Researcher: The target is an extradiol ring-cleavage dioxygenase LigAB LigA subunit domain-containing protein from unclassified Chloroflexota.

Target sequence: MSVRVIKEIIFIAMGDENFRQKLVFEPDETLSQYDLTQEEYKALRMGDKDKMVSMGLEANLAQYGYLMFSKRR

Starting nanobody, numbered sequentially along its chain: QVQLQESGGGLVQAGGSLRLSCTASGRTFSIYAMGWFRQAPGKEREFVATVNWSDGSTDYADSVKGRFTISRDNAKNTVYLQMNSLKPEDTAVYYCAALVFDEDSPFGFVTYWGQGTQVTVSS

Computed backbone of the complex, before any changes:
Amino acid sequence: MSVRVIKEIIFIAMGDENFRQKLVFEPDETLSQYDLTQEEYKALRMGDKDKMVSMGLEANLAQYGYLMFSKRR
Amino acid sequence: QVQLQESGGGLVQAGGSLRLSCTASGRTFSIYAMGWFRQAPGKEREFVATVNWSDGSTDYADSVKGRFTISRDNAKNTVYLQMNSLKPEDTAVYYCAALVFDEDSPFGFVTYWGQGTQVTVSS
Repeated sequence: MSVRVIKEIIFIAMGDENFRQKLVFEPDETLSQYDLTQEEYKALRMGDKDKMVSMGLEANLAQYGYLMFSKRR
Repeated sequence: QVQLQESGGGLVQAGGSLRLSCTASGRTFSIYAMGWFRQAPGKEREFVATVNWSDGSTDYADSVKGRFTISRDNAKNTVYLQMNSLKPEDTAVYYCAALVFDEDSPFGFVTYWGQGTQVTVSS
């Protein structure tokens, strides 16, 4: 389970404007640098808050990940 | 489907100004956001500025705050980057980016990139 990696990505995005904008505009390129499982990659990339929480991510962090990606819809 | 056409790059002395433009064109499309990124030789592409298409809210890299201004013309699908007080470290290829709604994409969006325009700031 790589929820630690998802948590790391979210922490970096919260504190690094360049990283956050690259994640929004180049998500696949940016996320490919991390050792994510296919399921974790999809959960984060699609902003799937409920899935991220079910994988063990804290609800506040999952909400941030949701807001970062899902608003692109 | 969507083409981005940049213009306005060139050679300028330190302390000078340039204005970049980028126009999105193509068949029916809806823009979520447009922005500018830049890449200097030997460095990774980095964020410069973005503007949200619906509410006009902006965001800037710390390195350009107070010197660069992004603006939009929704009617023309055009974004602008006014670059003032230019420094040699601003030298890079500047890329326009557009985040466009796309129902057929599994992720709901597609990002389009321009070919880039060279900005060179001499000391």

Modeller: All structures and effects of sequence changes here are computed predictions, not measurements.

Researcher: Can I order A97R/F107D without worrying about losing binding?

Modeller: No, binding is predicted to drop. In the parent's CDR3, Ala97 sits against target Phe25, and Phe107 against target Arg45 and Met46. The variant cannot be placed reliably, perhaps because charged side chains suit one or both sites poorly.

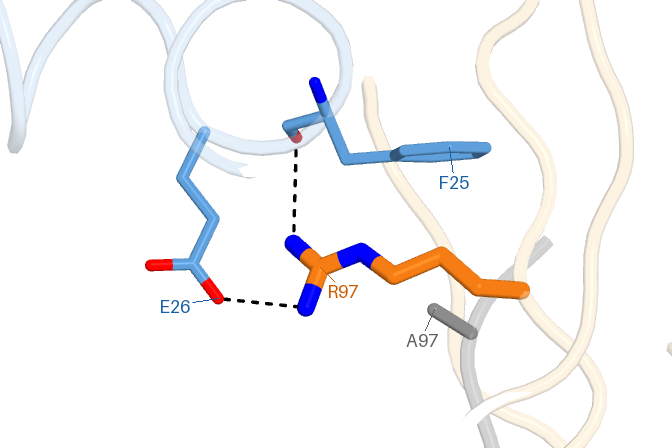
A97R beside target Phe25 and Glu26, with the old side chain gray, the new one orange and target residues blue. Here and below, any dashes link polar atoms that lie close in one sampled model; the text goes by what most predictions agree on, which may be fewer bonds.

Researcher: What does Y32F do to complex formation?

Modeller: It is predicted to disfavour it. Tyr32 in CDR1 lies against target Lys71 and Arg72 and hydrogen-bonds to the Lys71 backbone. Without its hydroxyl, no dependable pose emerges, suggesting that the bond helps seat the ring in this parent.

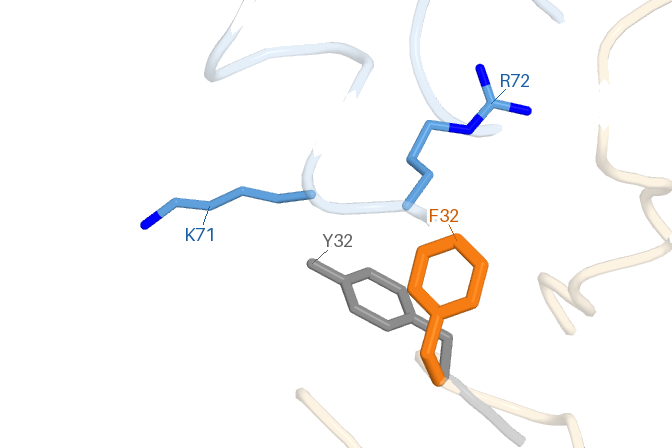
Y32F overlaid on the parent's pose, near target Lys71 and Arg72.

Researcher: Is N52Q/F107Y a poorer binder than the parent?

Modeller: No, it is predicted to bind better and becomes the parent. Binder position 52 has no stable contact either way, and Tyr107 keeps the packing on target Arg45 and Met46. Binder Glu44 loses its salt bridge to target Lys22. A ring with a polar tip may suit that partly charged patch, but the contacts do not explain the gain.

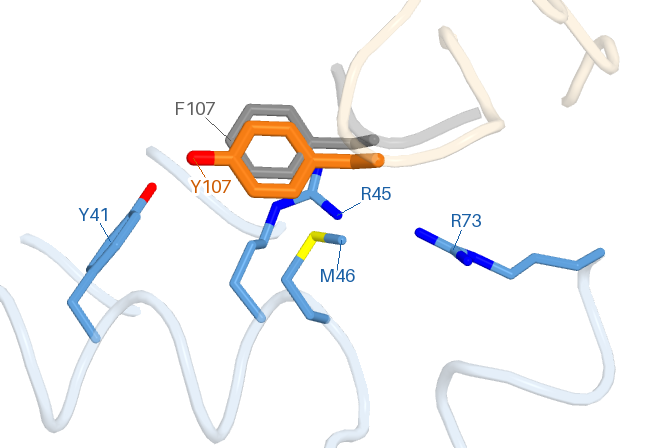
F107Y among target Tyr41, Arg45, Met46 and Arg73.

Researcher: Which direction does binding move with L99E/Y107D/F109R?

Modeller: Sharply downward in the prediction, with no trustworthy pose. The parent's Leu99 rests on target Phe25, its Tyr107 on target Arg45 and Met46, and its Phe109 grazes target Arg45 and Arg72. Charging all these CDR3 positions probably sacrifices nonpolar packing.

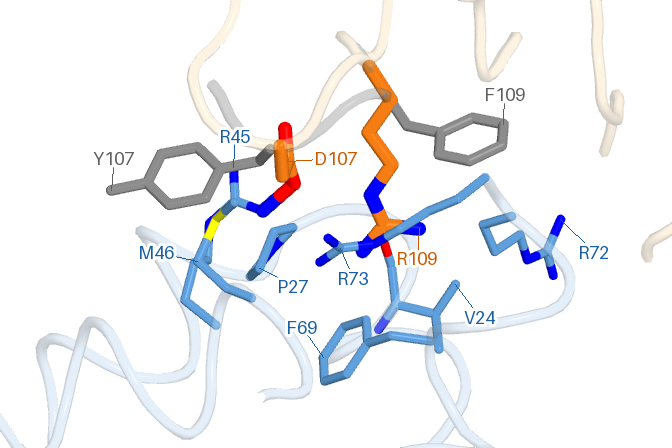
F109R and Y107D, with target residues including Arg45, Met46 and Arg72.

Researcher: Can I order S54V without risking binding?

Modeller: Yes, binding is expected to improve, and the change is kept. Ser54 in CDR2 has no lasting contact, whereas valine just reaches target Arg73. Its methyl groups may offer a little surface to the hydrocarbon part of that arginine, though the contact is light.

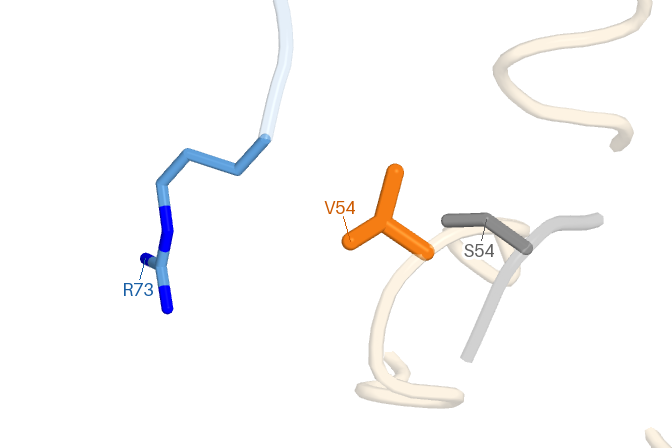
S54V near target Arg73.

Researcher: What is the outcome of W53V for complex formation?

Modeller: It is predicted to be about unaffected, so the parent stays. Neither side chain at binder position 53 steadily engages the target. Binder Leu99 and Phe109 lose their packing against target Arg72, at no apparent cost.

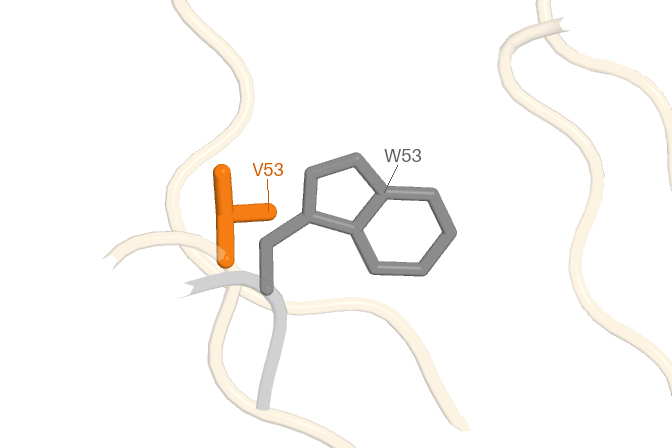
W53V, with no target residue close enough to draw.

Researcher: Does D59R/A97M/F109V bind more poorly than the parent?

Modeller: Yes, far more poorly by prediction, and its placement is uncertain. Binder Asp59 lies near the like-charged target Glu17, so arginine could in principle help. But the trial also enlarges binder Ala97 against target Phe25 and removes the Phe109 ring that meets target Arg72. Crowding or lost packing may outweigh any relief.

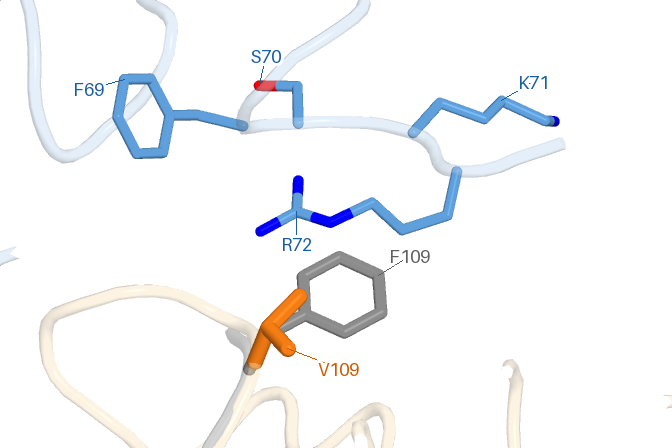
F109V overlaid on the parent's pose, beside target Phe69, Ser70, Lys71 and Arg72.

Researcher: Which way does binding go with A97N/Y107E?

Modeller: Steeply downward, as modelled, and the pose changes. Binder residue 97 leaves target Phe25 and only brushes Met14. Binder residue 107 moves from target Arg45 and Met46 to Arg20, Gln21 and Val24, forming a salt bridge with Arg20 but approaching the like charge of Glu17. A new salt bridge need not make up for displaced packing.

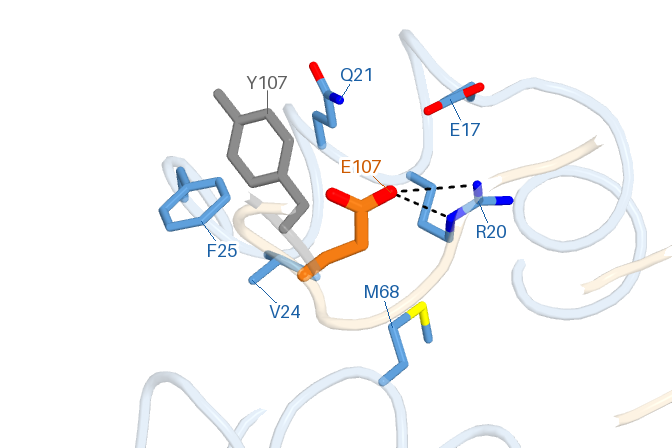
Y107E with the parent overlaid on the variant's pose, near target Glu17, Arg20, Gln21 and Val24.

Researcher: Can I order V54E/Y107N/F109Y/T111F and expect to keep binding?

Modeller: No, a large drop is predicted, with no reliable pose. Binder Thr111 packs against target Phe25 and hydrogen-bonds to its backbone, which a phenylalanine side chain cannot do. The other changes alter binder residues facing target Arg73, Arg45, Met46 and Arg72, so the blame cannot be assigned.

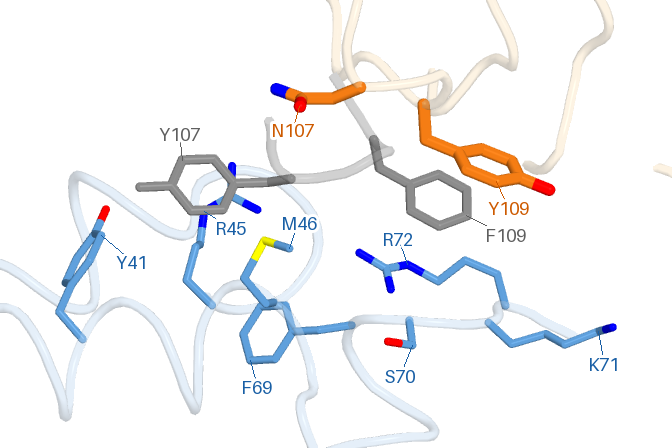
Y107N and F109Y overlaid on the parent's pose, near target Tyr41, Arg45, Met46 and Arg72.

Researcher: How does Y32N/F101L/F109L affect complex formation?

Modeller: It is predicted to favour it, giving a new parent. Binder Leu101 reaches target Lys71, where Phe101 had no regular partner, and binder residue 109 shifts from target Arg72 to Lys71. Binder Asn32 only skims target Ser70, Lys71 and Arg72, and the packing of binder Tyr32 and Leu99 on Arg72 is gone. The leucines may fit the lysine's hydrocarbon stem well, though this trial isolates neither.

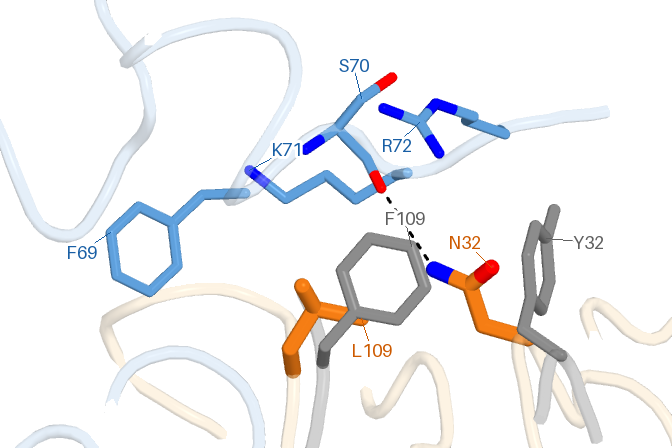
F109L and Y32N beside target Phe69, Ser70, Lys71 and Arg72.

Researcher: Is Y107R/L109P a poorer binder than the parent?

Modeller: Yes, it is predicted to be poorer. Binder Tyr107 covers target Tyr41, Arg45 and Met46, while arginine hardly reaches the like-charged Arg45. Binder Pro109 trades packing on target Lys71 for a backbone hydrogen bond to target Arg45, which seems too little compensation.

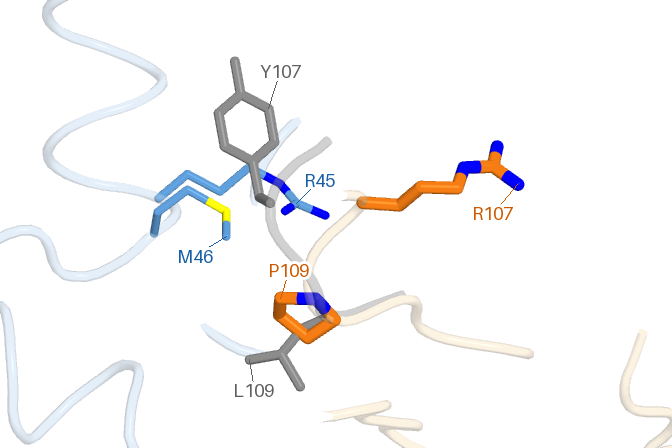
Y107R and L109P with the parent overlaid on the variant's pose, near target Arg45 and Met46.

Researcher: Where does binding move with F29E/N32A/W53V/P106Y?

Modeller: Upward in the prediction, and all these changes carry forward. Binder Pro106 only grazes target Met46, but Tyr106 lies against target Lys42 and hydrogen-bonds to it. Binder Ala32 settles against target Arg73, and binder Leu109 gains target Phe69. Binder positions 29 and 53 still lack stable contacts. The added packing and hydrogen bond plausibly help, but the credit cannot be divided.

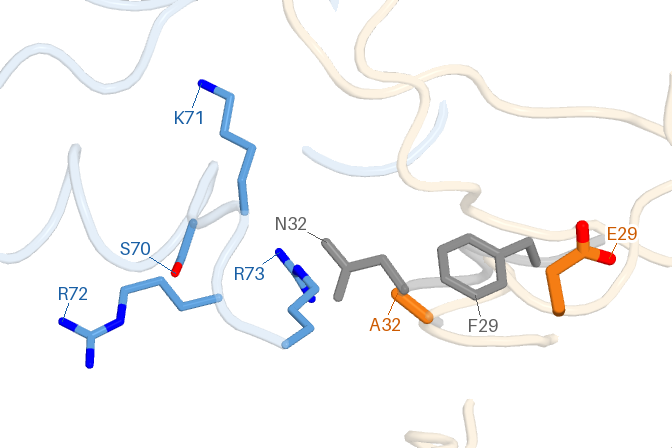
N32A and F29E, with target Ser70, Lys71, Arg72 and Arg73.

Researcher: Can I order A32Y/Q52N/Y106P/Y107F without losing binding?

Modeller: No, binding is expected to fall. Binder positions 32 and 52 lose touch with target Arg73, Pro106 gives up target Lys42, and Leu109 leaves target Phe69. Binder Phe107 still packs against target Tyr41, Lys42, Arg45 and Met46, but lacks the backbone hydrogen bond linking Tyr107 to target Lys71. Any of these losses could contribute.

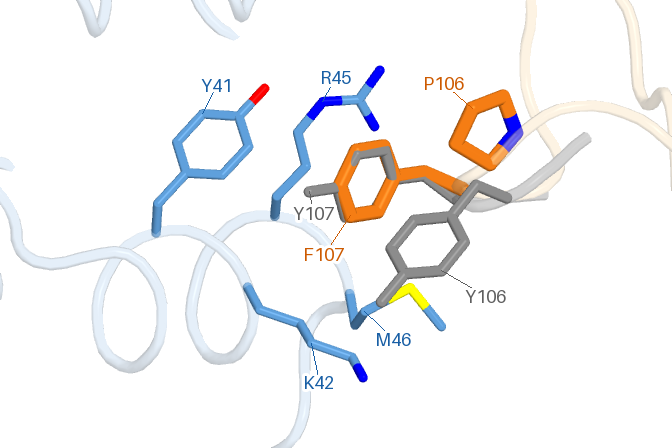
Y107F and Y106P beside target Tyr41, Lys42, Arg45 and Met46.

Researcher: What is the prediction for complex formation with V53W/V54S/L101F?

Modeller: It is predicted to be disfavoured. Binder Ser54 loses valine's packing on target Arg73, consistent with the earlier gain from S54V. Binder residue 101 still meets target Lys71, and Trp53 finds no steady partner. Binder Asp62 also comes near target Glu17, a possible repulsion.

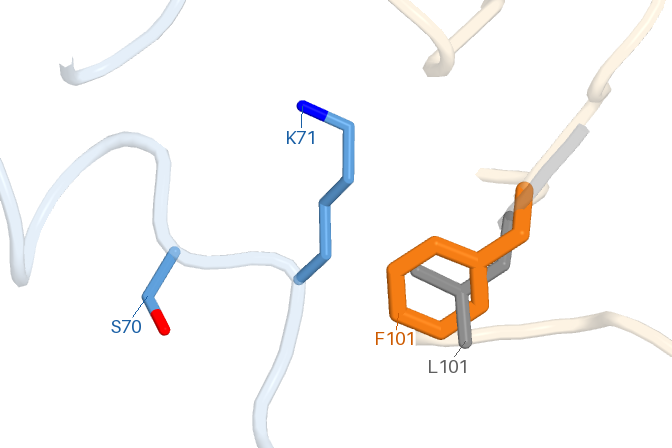
L101F beside target Ser70 and Lys71.

Researcher: Is A33V/L99T/Y106M/T111G poorer than the parent?

Modeller: Yes, its predicted binding is far poorer, with no convincing pose. The parent's Leu99 and Thr111 press on target Phe25, which its Ala33 lightly touches, while its Tyr106 bonds to target Lys42. Reshaping the pocket around Phe25 while removing that tyrosine probably undermines both sites.

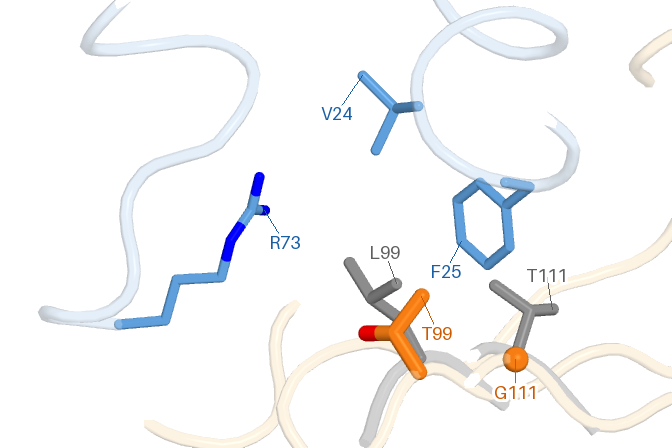
L99T and T111G overlaid on the parent's pose, near target Val24, Phe25 and Arg73.

Researcher: Which direction does binding take with L101F alone?

Modeller: Downward, as computed. Binder Phe101 keeps target Lys71 and adds Arg72, to which binder Gln52 now hydrogen-bonds. However, binder Tyr107 loses target Lys42, and binder Asp62 approaches target Glu17. The larger ring may shift the interface so that local gains cost more elsewhere.

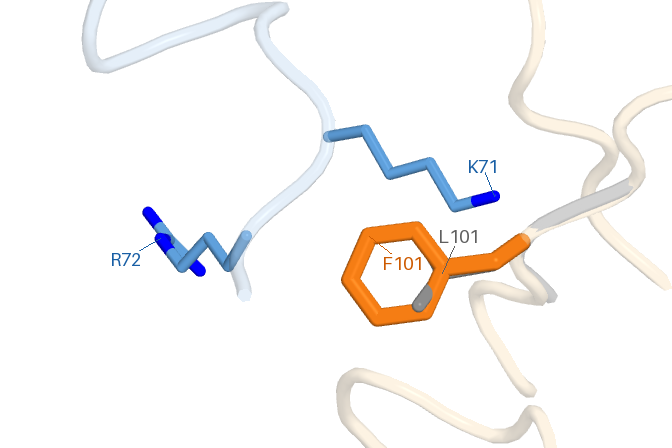
L101F beside target Lys71 and Arg72.

Researcher: Can I order V54A/L99E/Y106F without worrying about binding?

Modeller: No, binding is predicted to fall a long way. Binder Leu99 packs against target Phe25 and Arg73, whereas glutamate merely brushes Val24 and Phe25, probably because burying its charge is costly. Binder Ala54 loses target Arg73. Binder Phe106 rests on target Lys42 and Met46 without the hydrogen bond, and binder Tyr107 slips off Lys42.

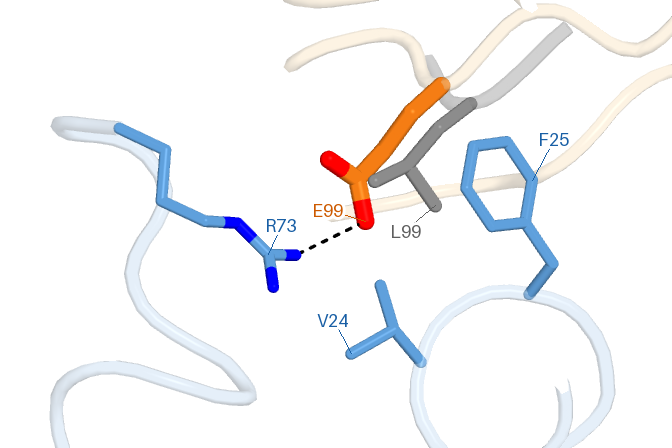
L99E near target Val24, Phe25 and Arg73.

Researcher: Which design is best overall?

Modeller: The current parent, carrying F29E/Y32A/N52Q/W53V/S54V/F101L/P106Y/F107Y/F109L. It is predicted to bind far better than the start, with a confidently modelled interface.

Its sequence: QVQLQESGGGLVQAGGSLRLSCTASGRTESIAAMGWFRQAPGKEREFVATVQVVDGSTDYADSVKGRFTISRDNAKNTVYLQMNSLKPEDTAVYYCAALVLDEDSYYGLVTYWGQGTQVTVSS

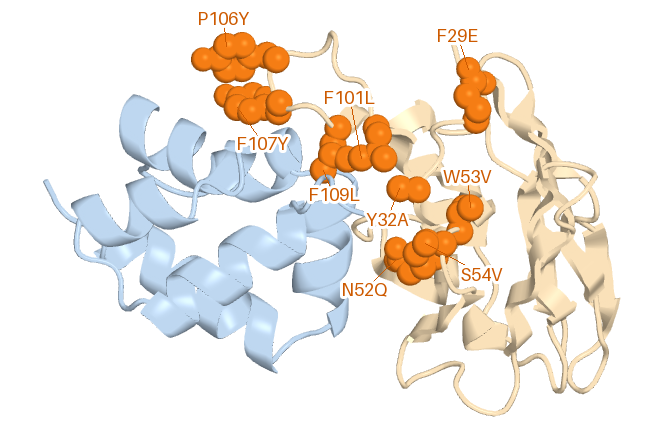
The whole final complex, with the target pale blue, the binder pale orange and side chains that differ from the start as orange spheres.

Researcher: What does this target want from a binder?

Modeller: The predictions favour enclosing target Phe25 with the binder's small Ala97, nonpolar Leu99 and hydrogen-bonding Thr111, supported by Phe37, Thr50 and Trp113. In the framework, binder Phe47 lies on target Glu17, Asn18 and Gln21, and binder Arg45 pairs with target Glu26, though no trial tests these.

They also favour tyrosines at binder positions 106 and 107, offering rings and hydrogen bonding around target Tyr41, Lys42, Arg45 and Met46. Along the target's Phe69 to Arg73 stretch, they favour aliphatic binder residues: Ala32, Val54, Leu101 and Leu109. Of these, only Val54 and Leu101 are supported by single changes.

The predictions argue against phenylalanine at binder position 101 and, from combined changes only, against enlarging Ala97, making Leu99 polar, replacing Thr111 or removing the ring at 107. Despite the target's many lysines and arginines, the favoured designs mostly pack against them, and every variant with an acidic residue at binder position 99 or 107 is predicted to bind worse.